# Mutating a minibinder against a bacterial OmpA-like domain

The target, a bacterial OmpA-like domain-containing protein, has the sequence: MKSVYEFARFLTNDLKEVAETLKAIPELRLRIVGHTDSTGTEEYNEKLSLERAEAVRNYLISEFGIAGTMLETEGKGEAEPMSDNSTPEGRAANRRVEFIKI

The 90-residue minibinder starts as: QPPFRRRILIPPELPPEGSEAGERFVEFADRVLERVERRRRENGGRRLSEADWRRIRAESAAEEAALERFMRAAGVNYDDAIAWLYQSLR

Co-folded model of the target and the binder:
């Protein structure tokens, strides 16, 4: 996970912005929903997507001091694609973590 | 009020940052970011059009070809890594 976050940090500040929003709004609660592309089995992808959501939650807690009670996690696997899994661009768009207000 | 919604694209397997392929990928990503930022400045800060993205890809084509060789040698799926990079920059 370290090298993944190092590259993501290089290209975007998204996790920092989420953390800043959570600190600014103490009553905010977010669900972190992991998604995969369609590569692999549905069962594997459900587990992987939950693991990704949990890794993101843990990173927010450890690196930004976010209270764990502000964050829920869910893995949707490949069930909710945003884009075409037959192209690399579509797969990149589907491999994502979403933050949803609850 | 519209619901809070934010998403972060998860990179595929990438070469380790300290490896030769990883260093080349980071260097390439830096150059693409510079091209994006330059065009944003030239456009007065406006969002880049699809034509702008096509131009950036054309300007980057030789470097992409070189990077692909390093990434294949490292056993990494080049197409997925490049798609992730450009989708993240949009």
């Amino acid at each position: 996970m370290k090298s993944v976050y190092e590259f993501a940090r290089f290209l975007t500040n998204d996790l920092k912005e989420v953390a800043e929003t959570l600190k600014a709004i103490p009553e905010l609660r977010l669900r972190i929903v992991g998604h995969t592309d369609s590569t692999g089995t549905e069962e594997y992808n459900e587990k992987l997507s939950l693991e990704r959501a949990e890794a993101v939650r843990n990173y927010l807690i450890s690196e930004f001091g976010i209270a764990g009670t502000m964050l829920e996690t869910e893995g949707k696997g490949e069930a909710e694609p945003m884009s075409d899994n037959s192209t690399p661009e579509g797969r990149a768009a589907n491999r994502r973590v979403e933050f949803i207000k609850i | 009020q519209p619901p809070f919604r934010r998403r972060i694209l998860i990179p595929p397997e990438l070469p380790p940052e300290g490896s030769e392929a990883g260093e080349r990928f980071v260097e390439f990503a830096d150059r693409v970011l510079e091209r994006v930022e330059r065009r944003r400045r030239e456009n007065g800060g406006r969002r880049l059009s699809e034509a702008d993205w096509r131009r950036i890809r054309a300007e980057s084509a030789a470097e992409e070809a070189a990077l692909e060789r390093f990434m294949r040698a490292a056993g990494v799926n080049y197409d997925d890594a490049i798609a992730w990079l450009y989708q993240s920059l949009r």

The target site includes a strand (Arg96 to Lys101), a helix carrying Phe7 to Glu17, a helix from Pro88 to Ala93, and Arg52 on another helix. The binder runs its N-terminal segment alongside the strand, with backbone hydrogen bonds from Phe4, Arg6, Ile8 and Ile10. Its third helix lies against target Pro88 to Ala92.

All structures and binding effects described here come from computation, not measurement. Each step mutates the template, meaning the best binder so far, and is compared with it.

## Step 1: Phe4 to Glu, Leu14 to Trp, Asp30 to Glu

With these mutations, the design is about as likely to bind as the template, by the model, and the template stays. Binder Phe4, in a loop, rests against target Thr21, Leu30 and Phe99 and shares a backbone hydrogen bond with Lys101. Glu gives up that bond and only grazes the target. Binder Trp14 makes no lasting contact and Glu30 just brushes target Arg9. Phe4 may be dispensable, or a new salt bridge from binder Asp80 to target Arg95 may compensate.

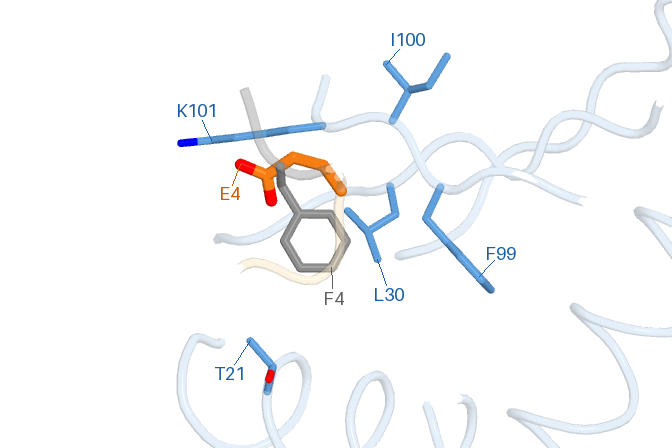
Phe4 to Glu near target Thr21, Leu30, Phe99 and Lys101, with the old side chain gray, the new one orange and target residues blue. In every panel, a dashed line is a polar contact in that particular model; the text counts only contacts that most of the models share.

## Step 2: Phe4 to Tyr, Asp80 to Ser

This pair is expected to give a much weaker binder and is dropped. The model cannot place it reliably on the target. Tyr adds only a hydroxyl, whereas Ser removes the charge that pairs the binder's third helix with target Arg91. Since position 4 has already accepted Glu, Asp80 is the likelier loss, though the two are not separated.

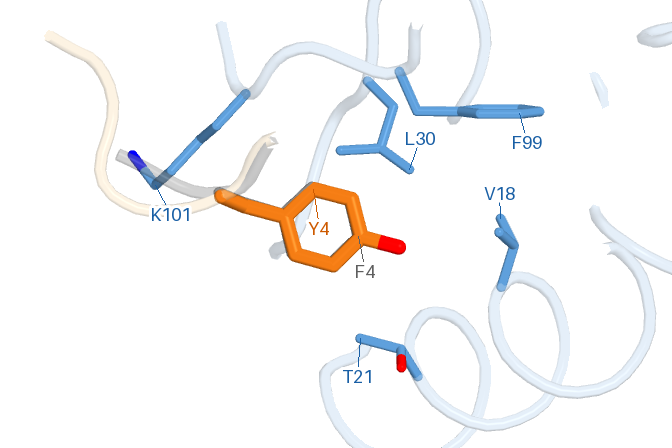
Phe4 to Tyr beside target Val18, Thr21, Leu30 and Phe99.

## Step 3: Ile10 to Phe

Phe at binder position 10 makes the design more likely to bind, by the model, and it becomes the template. Ile10, just past the binder's strand, touches target Arg52, Arg95, Arg96 and Val97. Phe keeps those neighbors, reaches Val56 and adds hydrogen bonding with Arg95. A flat ring probably fills this site better, since it can lie against both valines and the long arginine side chains.

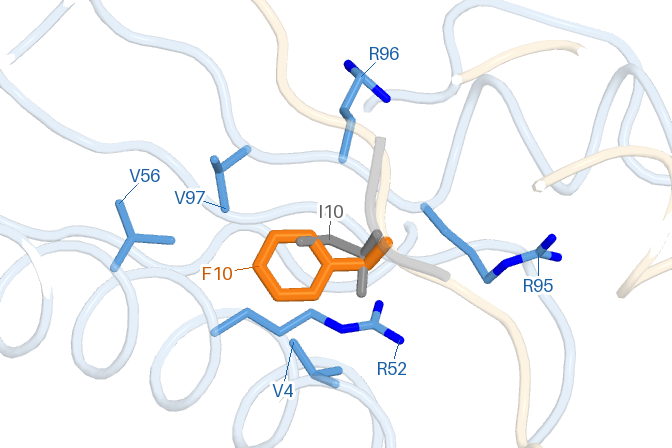
Ile10 to Phe among target Arg52, Val56, Arg95, Arg96 and Val97.

## Step 4: Ile8 to Leu, Leu9 to His, Val26 to Ala

The expected result is a weaker binder, so the template stands. In the binder's strand, Leu8 keeps Ile's contacts with target Leu11, Asp14, Leu15, Val97 and Phe99, while His9 gains hydrogen bonds to the backbone of target Ala92 and Ala93. Ala26, in the first helix, newly meets target Val4. Elsewhere, binder Asp30 loses its salt bridge to target Arg9 and binder Trp84 leaves target Phe10. The smaller Ala26 may let the helices settle differently, or Leu may suit a strand less well than Ile.

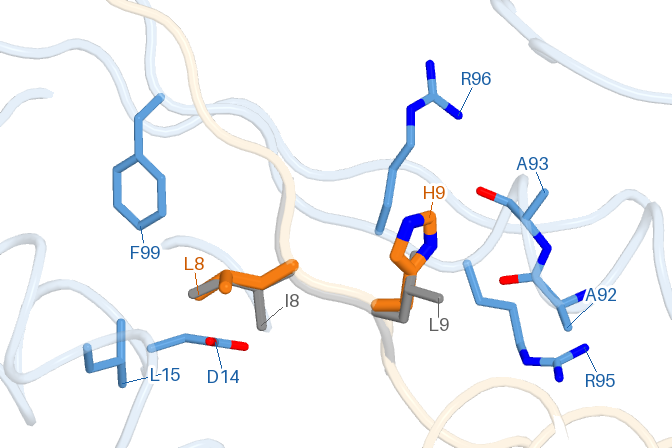
Ile8 to Leu and Leu9 to His, with target Asp14, Leu15, Ala92, Ala93 and Phe99.

## Step 5: Leu9 to His, Phe70 to Val, Gln87 to Met

Together these yield what is expected to be a stronger binder, and all are carried forward. Binder Leu9 only skims the target, but His hydrogen-bonds to the backbone of target Ala92 and Ala93 and leans on Arg96. In the third helix, Met87 trades Gln's hydrogen bond to target Glu89 for nonpolar contact with those same alanines. Binder position 70 stays off the interface. Better coverage of the alanines is a plausible cause, but no single mutation can be credited.

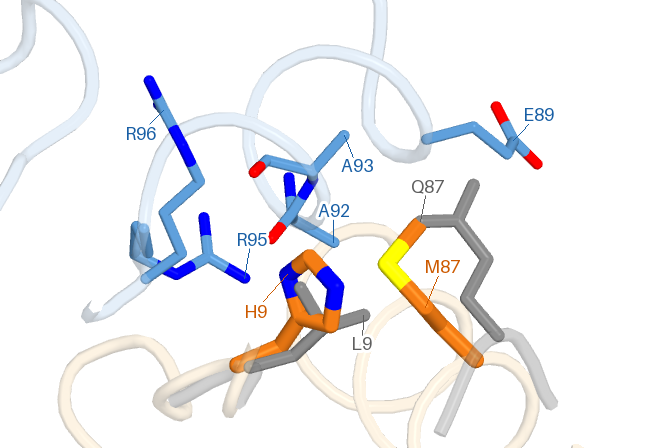
Leu9 to His and Gln87 to Met around target Glu89, Ala92, Ala93 and Arg96.

## Step 6: Pro3 to Trp, Val76 to Ala

By the model, this variant is more likely to bind, and it takes over as template. Both binder positions are in loops. Pro3 grazes target Thr21, Trp3 grazes Phe99, and position 76 has no stable contact either way, so the mutated residues explain little. The benefit may be indirect: binder Arg6 gains a salt bridge to target Asp14, binder Pro11 meets target Phe7, and binder Asp80 meets target Pro88.

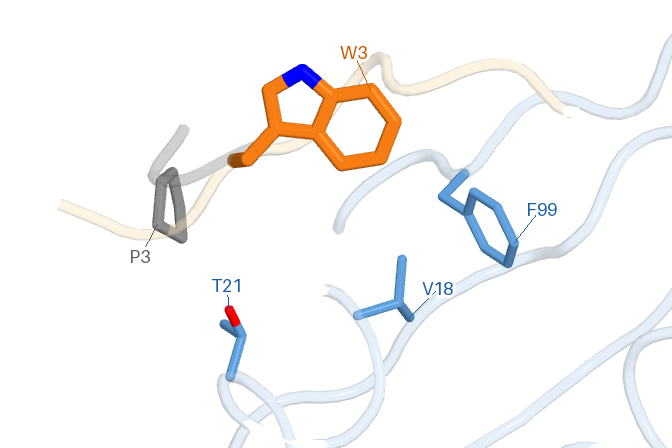
Pro3 to Trp near target Val18, Thr21 and Phe99.

## Step 7: Phe10 to Leu, Ser88 to Met

A much weaker binder is expected here, and neither mutation is kept. Binder Leu10 retains the hydrogen bonds to target Arg95 but no longer reaches Val97, and binder Arg6 loses target Asp14. Met88, in the third helix, makes fuller contact with target Phe10 than Ser does. Leu probably underfills the ring's site, although Met88 could share the blame.

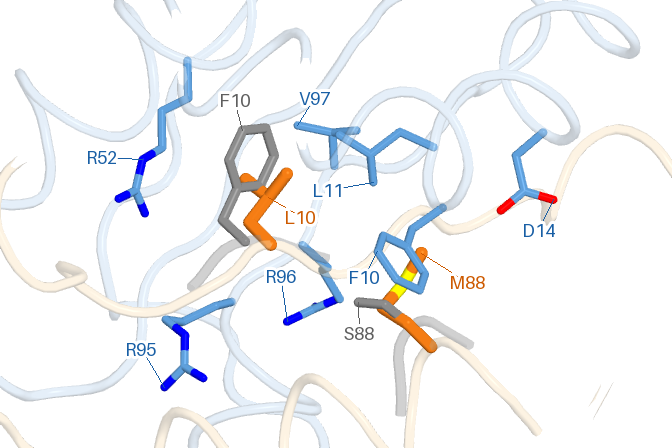
Phe10 to Leu and Ser88 to Met, with target Phe10, Arg52, Arg95 and Val97.

## Step 8: Phe10 to Tyr, Phe25 to Leu

This design is less likely to bind, by the model, and is set aside. Binder Tyr10 keeps Phe's contacts and adds a hydrogen bond to the backbone of target His35. Leu25, in the first helix, meets target Val4, where Phe25 grazes Phe7. Meanwhile binder Pro11 and Leu14 leave target Phe7, and binder Ala29 leaves target Phe10. The new bond may not repay the cost of burying a hydroxyl, or the smaller residue 25 may disturb the nonpolar face.

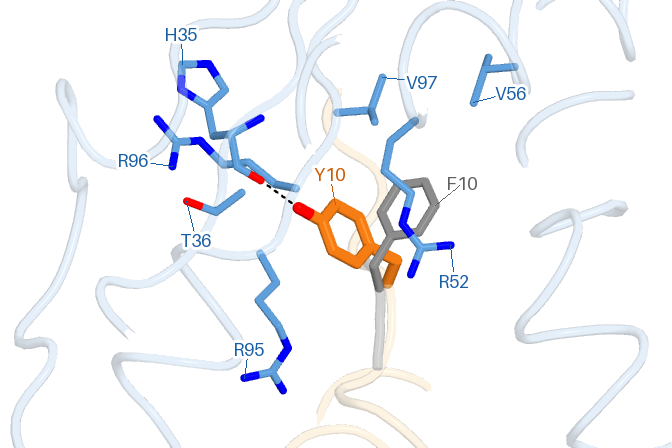
Phe10 to Tyr with target His35, Arg52, Arg95 and Val97.

## Step 9: Arg6 to Met, Pro11 to Ile

These loop mutations make binding far less likely, by the model, and are discarded. No dependable complex emerges. Met cannot form binder Arg6's salt bridges to target Asp14 and Glu17, and Ile replaces a rigid proline that rests on target Phe7. Either change could unsettle the segment that follows the target's strand.

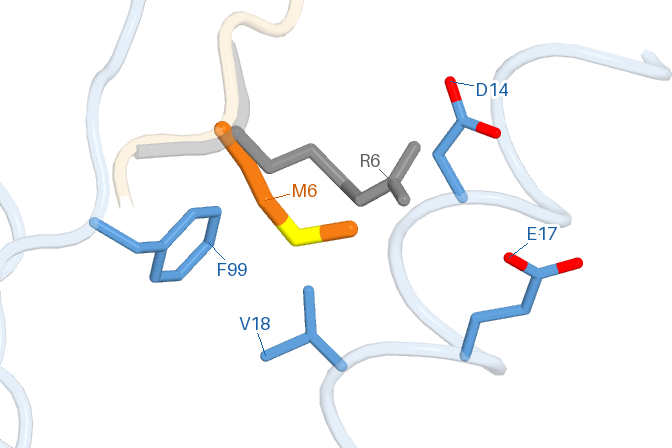
Arg6 to Met beside target Asp14, Glu17, Val18 and Phe99.

## Step 10: Asp30 to Glu, Met87 to Gln

The variant is expected to be a far weaker binder, leaving the template in place. Binder Glu30 preserves the salt bridge to target Arg9. Gln87, however, only brushes target Ala92, where Met covers both Ala92 and Ala93, and binder Leu14 slips off target Phe7. Glu30 is tolerated in step 1, so suspicion falls on setting a polar amide against the alanines' methyl groups.

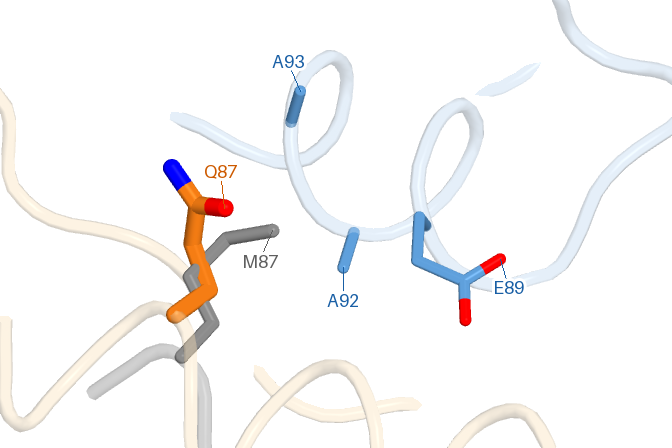
Met87 to Gln near target Glu89, Ala92 and Ala93.

## Step 11: Ala83 to Ile

This one mutation leaves the design much less likely to bind, by the model, so Ala stays. Both side chains touch target Pro88 and Glu89 from the binder's third helix. With Ile, though, binder Asp79 loses target Pro88, and binder Pro11 and Leu14 lose target Phe7, despite new contacts near the binder's N-terminus. The helices seem to approach too closely for a bulky, branched residue, which may lever the binder out of position.

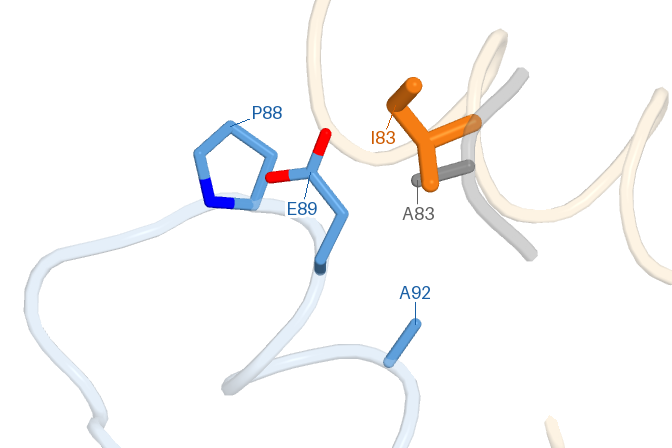
Ala83 to Ile against target Pro88, Glu89 and Ala92.

## Step 12: Phe10 to Met, Asp30 to Glu, Ala83 to Val

The trio is expected to make a weaker binder and is not adopted. Each new residue keeps its predecessor's partners. Elsewhere, new hydrogen bonds form to target Arg52 and Tyr44, but binder Ile8 loses target Val97, and binder Asp80 and Met87 lose target Pro88 and Ala93. Val83 may wedge the helices apart as Ile seems to, and flexible Met may be a poor substitute for a ring.

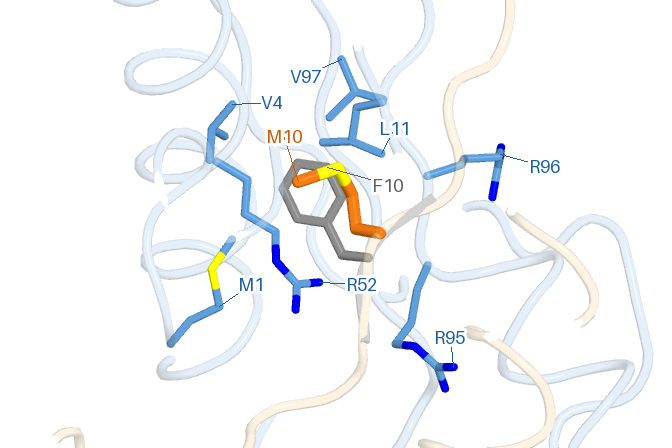
Phe10 to Met among target Leu11, Arg52, Arg95 and Val97.

## Step 13: Phe10 to Asp, Ala29 to Val, Ala83 to Lys

Binding becomes far less likely, by the model, and the template is retained. The variant has no trustworthy placement, so any explanation rests on the old contacts. Asp could pair with the target's arginines, but it offers no nonpolar surface to Val97. Val29 and Lys83 also enlarge binder alanines that sit against target Phe10 and Pro88, respectively.

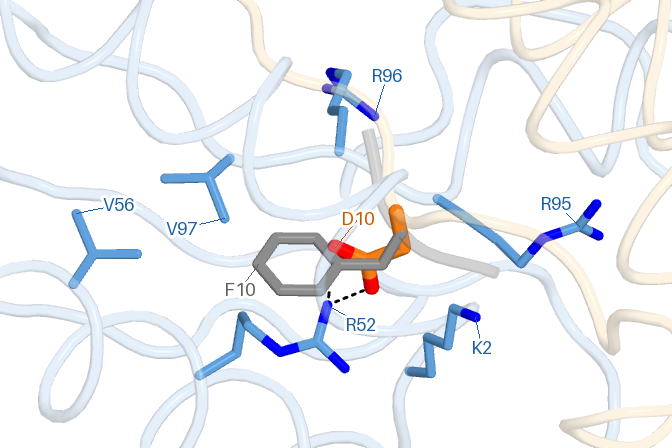
Phe10 to Asp with target Arg52, Val56, Arg95 and Val97.

## Step 14: Phe10 to Arg, Leu14 to Phe

These are expected to produce a much weaker binder and are rejected. The model finds no convincing arrangement. Binder Arg10 would bring positive charge among target Arg52, Arg95 and Arg96, so repulsion is a reasonable guess. Phe14 also enlarges a binder loop residue that touches target Phe7.

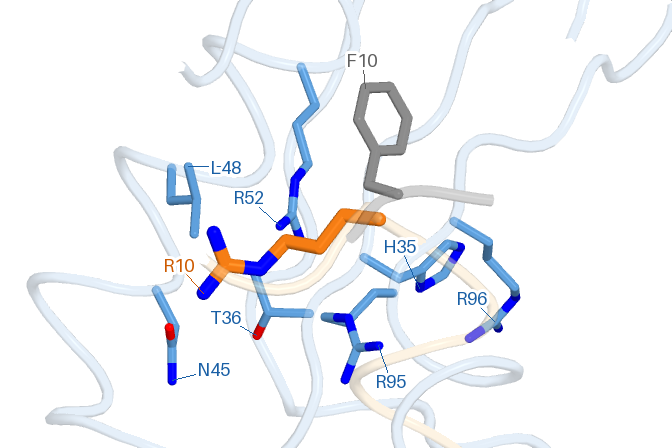
Phe10 to Arg, laid onto the template's pose, near target Arg52, Arg95 and Arg96.

## Step 15: Phe4 to Glu, Leu33 to Gln, Met87 to Leu

Expected binding strength is essentially unchanged, and so the template stays. Binder Glu4 lets go of target Lys101, and Gln33, in the first helix, lets go of target Arg9 and Phe10. Leu87 keeps nonpolar contact with target Ala92. Binder Trp3 may offset the losses by meeting target Leu30 and hydrogen-bonding to the Phe99 backbone. Once again, position 4 manages without a ring.

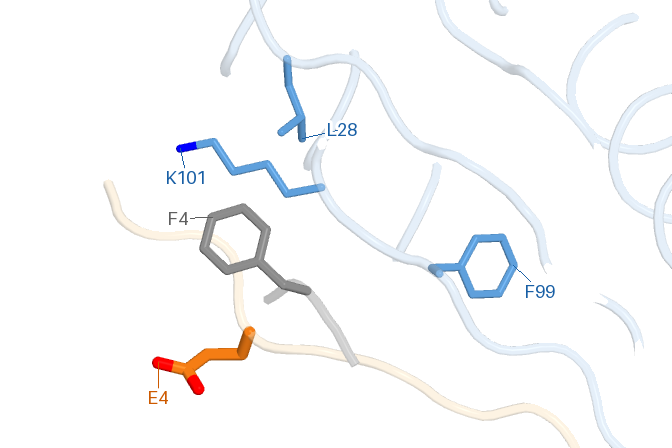
Phe4 to Glu near target Leu28, Phe99 and Lys101.

## Step 16: Phe10 to Pro, Asp30 to Glu, Met87 to Arg

By the model, this combination is much less likely to bind, and it goes no further. Its position on the target is unresolved. Proline lacks both an aromatic ring and a backbone NH, so it could disrupt binder position 10's pairing with target Arg95. Arg87 would put a charge over target Ala92 and Ala93. Glu30 is the mildest of the changes.

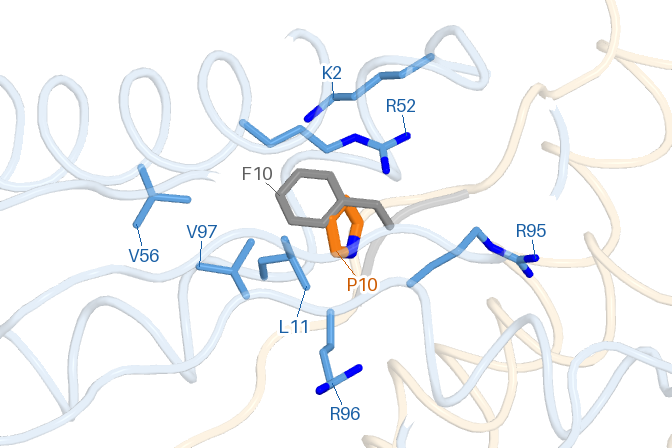
Phe10 to Pro with target Arg52, Arg95, Arg96 and Val97.

## Step 17: Phe4 to His, Pro12 to Leu, Asp80 to Tyr

A far weaker binder is expected, and the mutations are left behind. No reliable complex is predicted. In the template, binder Phe4 touches target Lys101, Pro12 rests on target Arg95, and Asp80 forms salt bridges with target Arg91 and Arg95, despite lying near target Asp37. Tyr removes that charge and adds bulk. The echo of step 2 points to Asp80, although losing the proline may matter too.

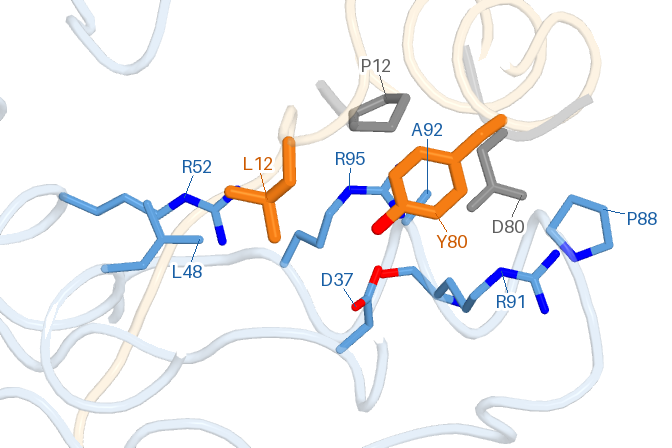
Asp80 to Tyr and Pro12 to Leu, laid onto the template's pose, with target Asp37, Pro88, Arg91 and Arg95.

## Step 18: Arg6 to Val

With Val at binder position 6, the design is about equally likely to bind, by the model, and Arg is retained. The salt bridges to target Asp14 and Glu17 give way to simple contact with Asp14. Such ion pairs often add little when exposed, because water competes for the charges. This makes Pro11 to Ile the stronger suspect in step 9.

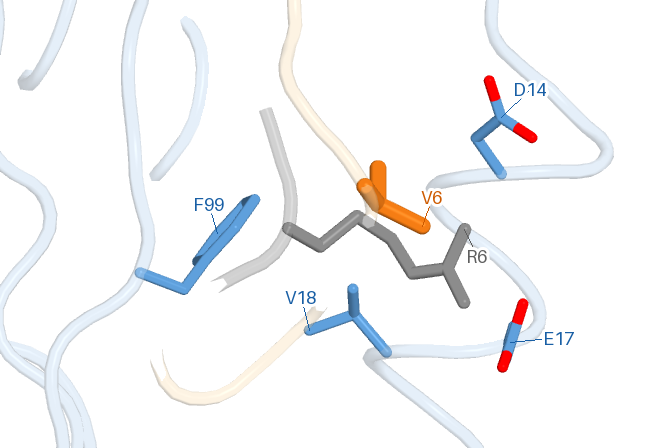
Arg6 to Val beside target Asp14, Glu17 and Phe99.

## Step 19: Arg6 to Gln, Arg7 to Lys

This variant is expected to be neither a clearly stronger nor a clearly weaker binder, and the template holds. Binder Gln6 touches target Asp14 without a salt bridge. In the binder's strand, Lys7 still lies against target Met82 and Glu98, losing both Arg's salt bridge to Glu98 and its close approach to the like-charged target Arg96. Those effects may cancel.

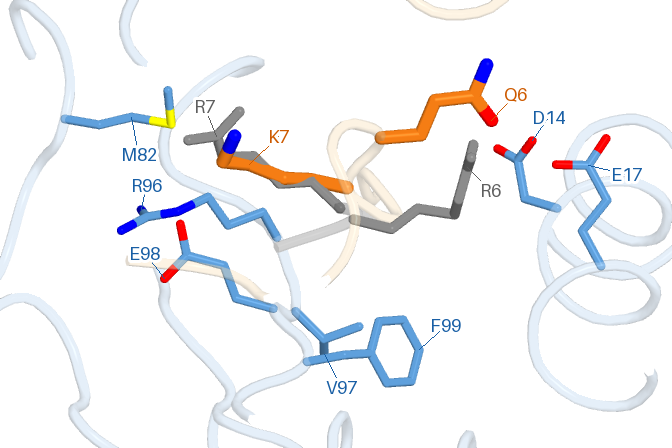
Arg7 to Lys and Arg6 to Gln, with target Asp14, Glu17, Arg96 and Glu98.

## The final design

The best design is the template from step 6: QPWFRRRIHFPPELPPEGSEAGERFVEFADRVLERVERRRRENGGRRLSEADWRRIRAESAAEEAALERVMRAAGANYDDAIAWLYMSLR

It carries Pro3 to Trp, Leu9 to His, Ile10 to Phe, Phe70 to Val, Val76 to Ala and Gln87 to Met. It is expected to be a much stronger binder than the starting design, and its interface is predicted with confidence.

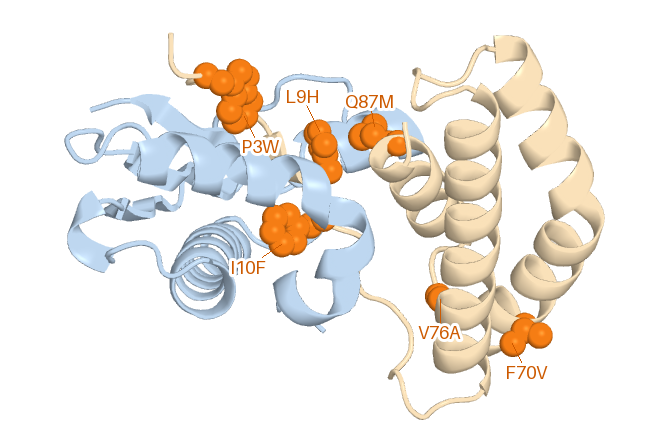
The final complex, with the target pale blue, the binder pale orange and side chains that differ from the start as orange spheres.

## What this target wants from a binder

The predictions favor a binder that pairs its backbone with target Arg95 and Val97 and sets Ile8 against target Leu11, Leu15 and Phe99. At binder position 10 they favor Phe, between the target's arginines and Val97. It beats Ile directly, and every later replacement fares worse, though always alongside other mutations.

On the binder's third helix, they favor a small Ala83 against target Pro88 and Glu89. With less certainty, they favor an acidic residue 80 facing target Arg91 and Arg95, and a nonpolar Met or Leu at 87 over the target's alanines. Binder His9, which bonds to those alanines' backbone, and the prolines at 11 and 12 also look worth keeping.

Binder positions 4, 6 and 7 appear more forgiving, and the salt bridges from 6 and 7 seem optional. The changes to avoid, by these predictions, are bulk at 83 and, more tentatively, charge or proline at 10, a polar residue at 87 and loss of the acid at 80.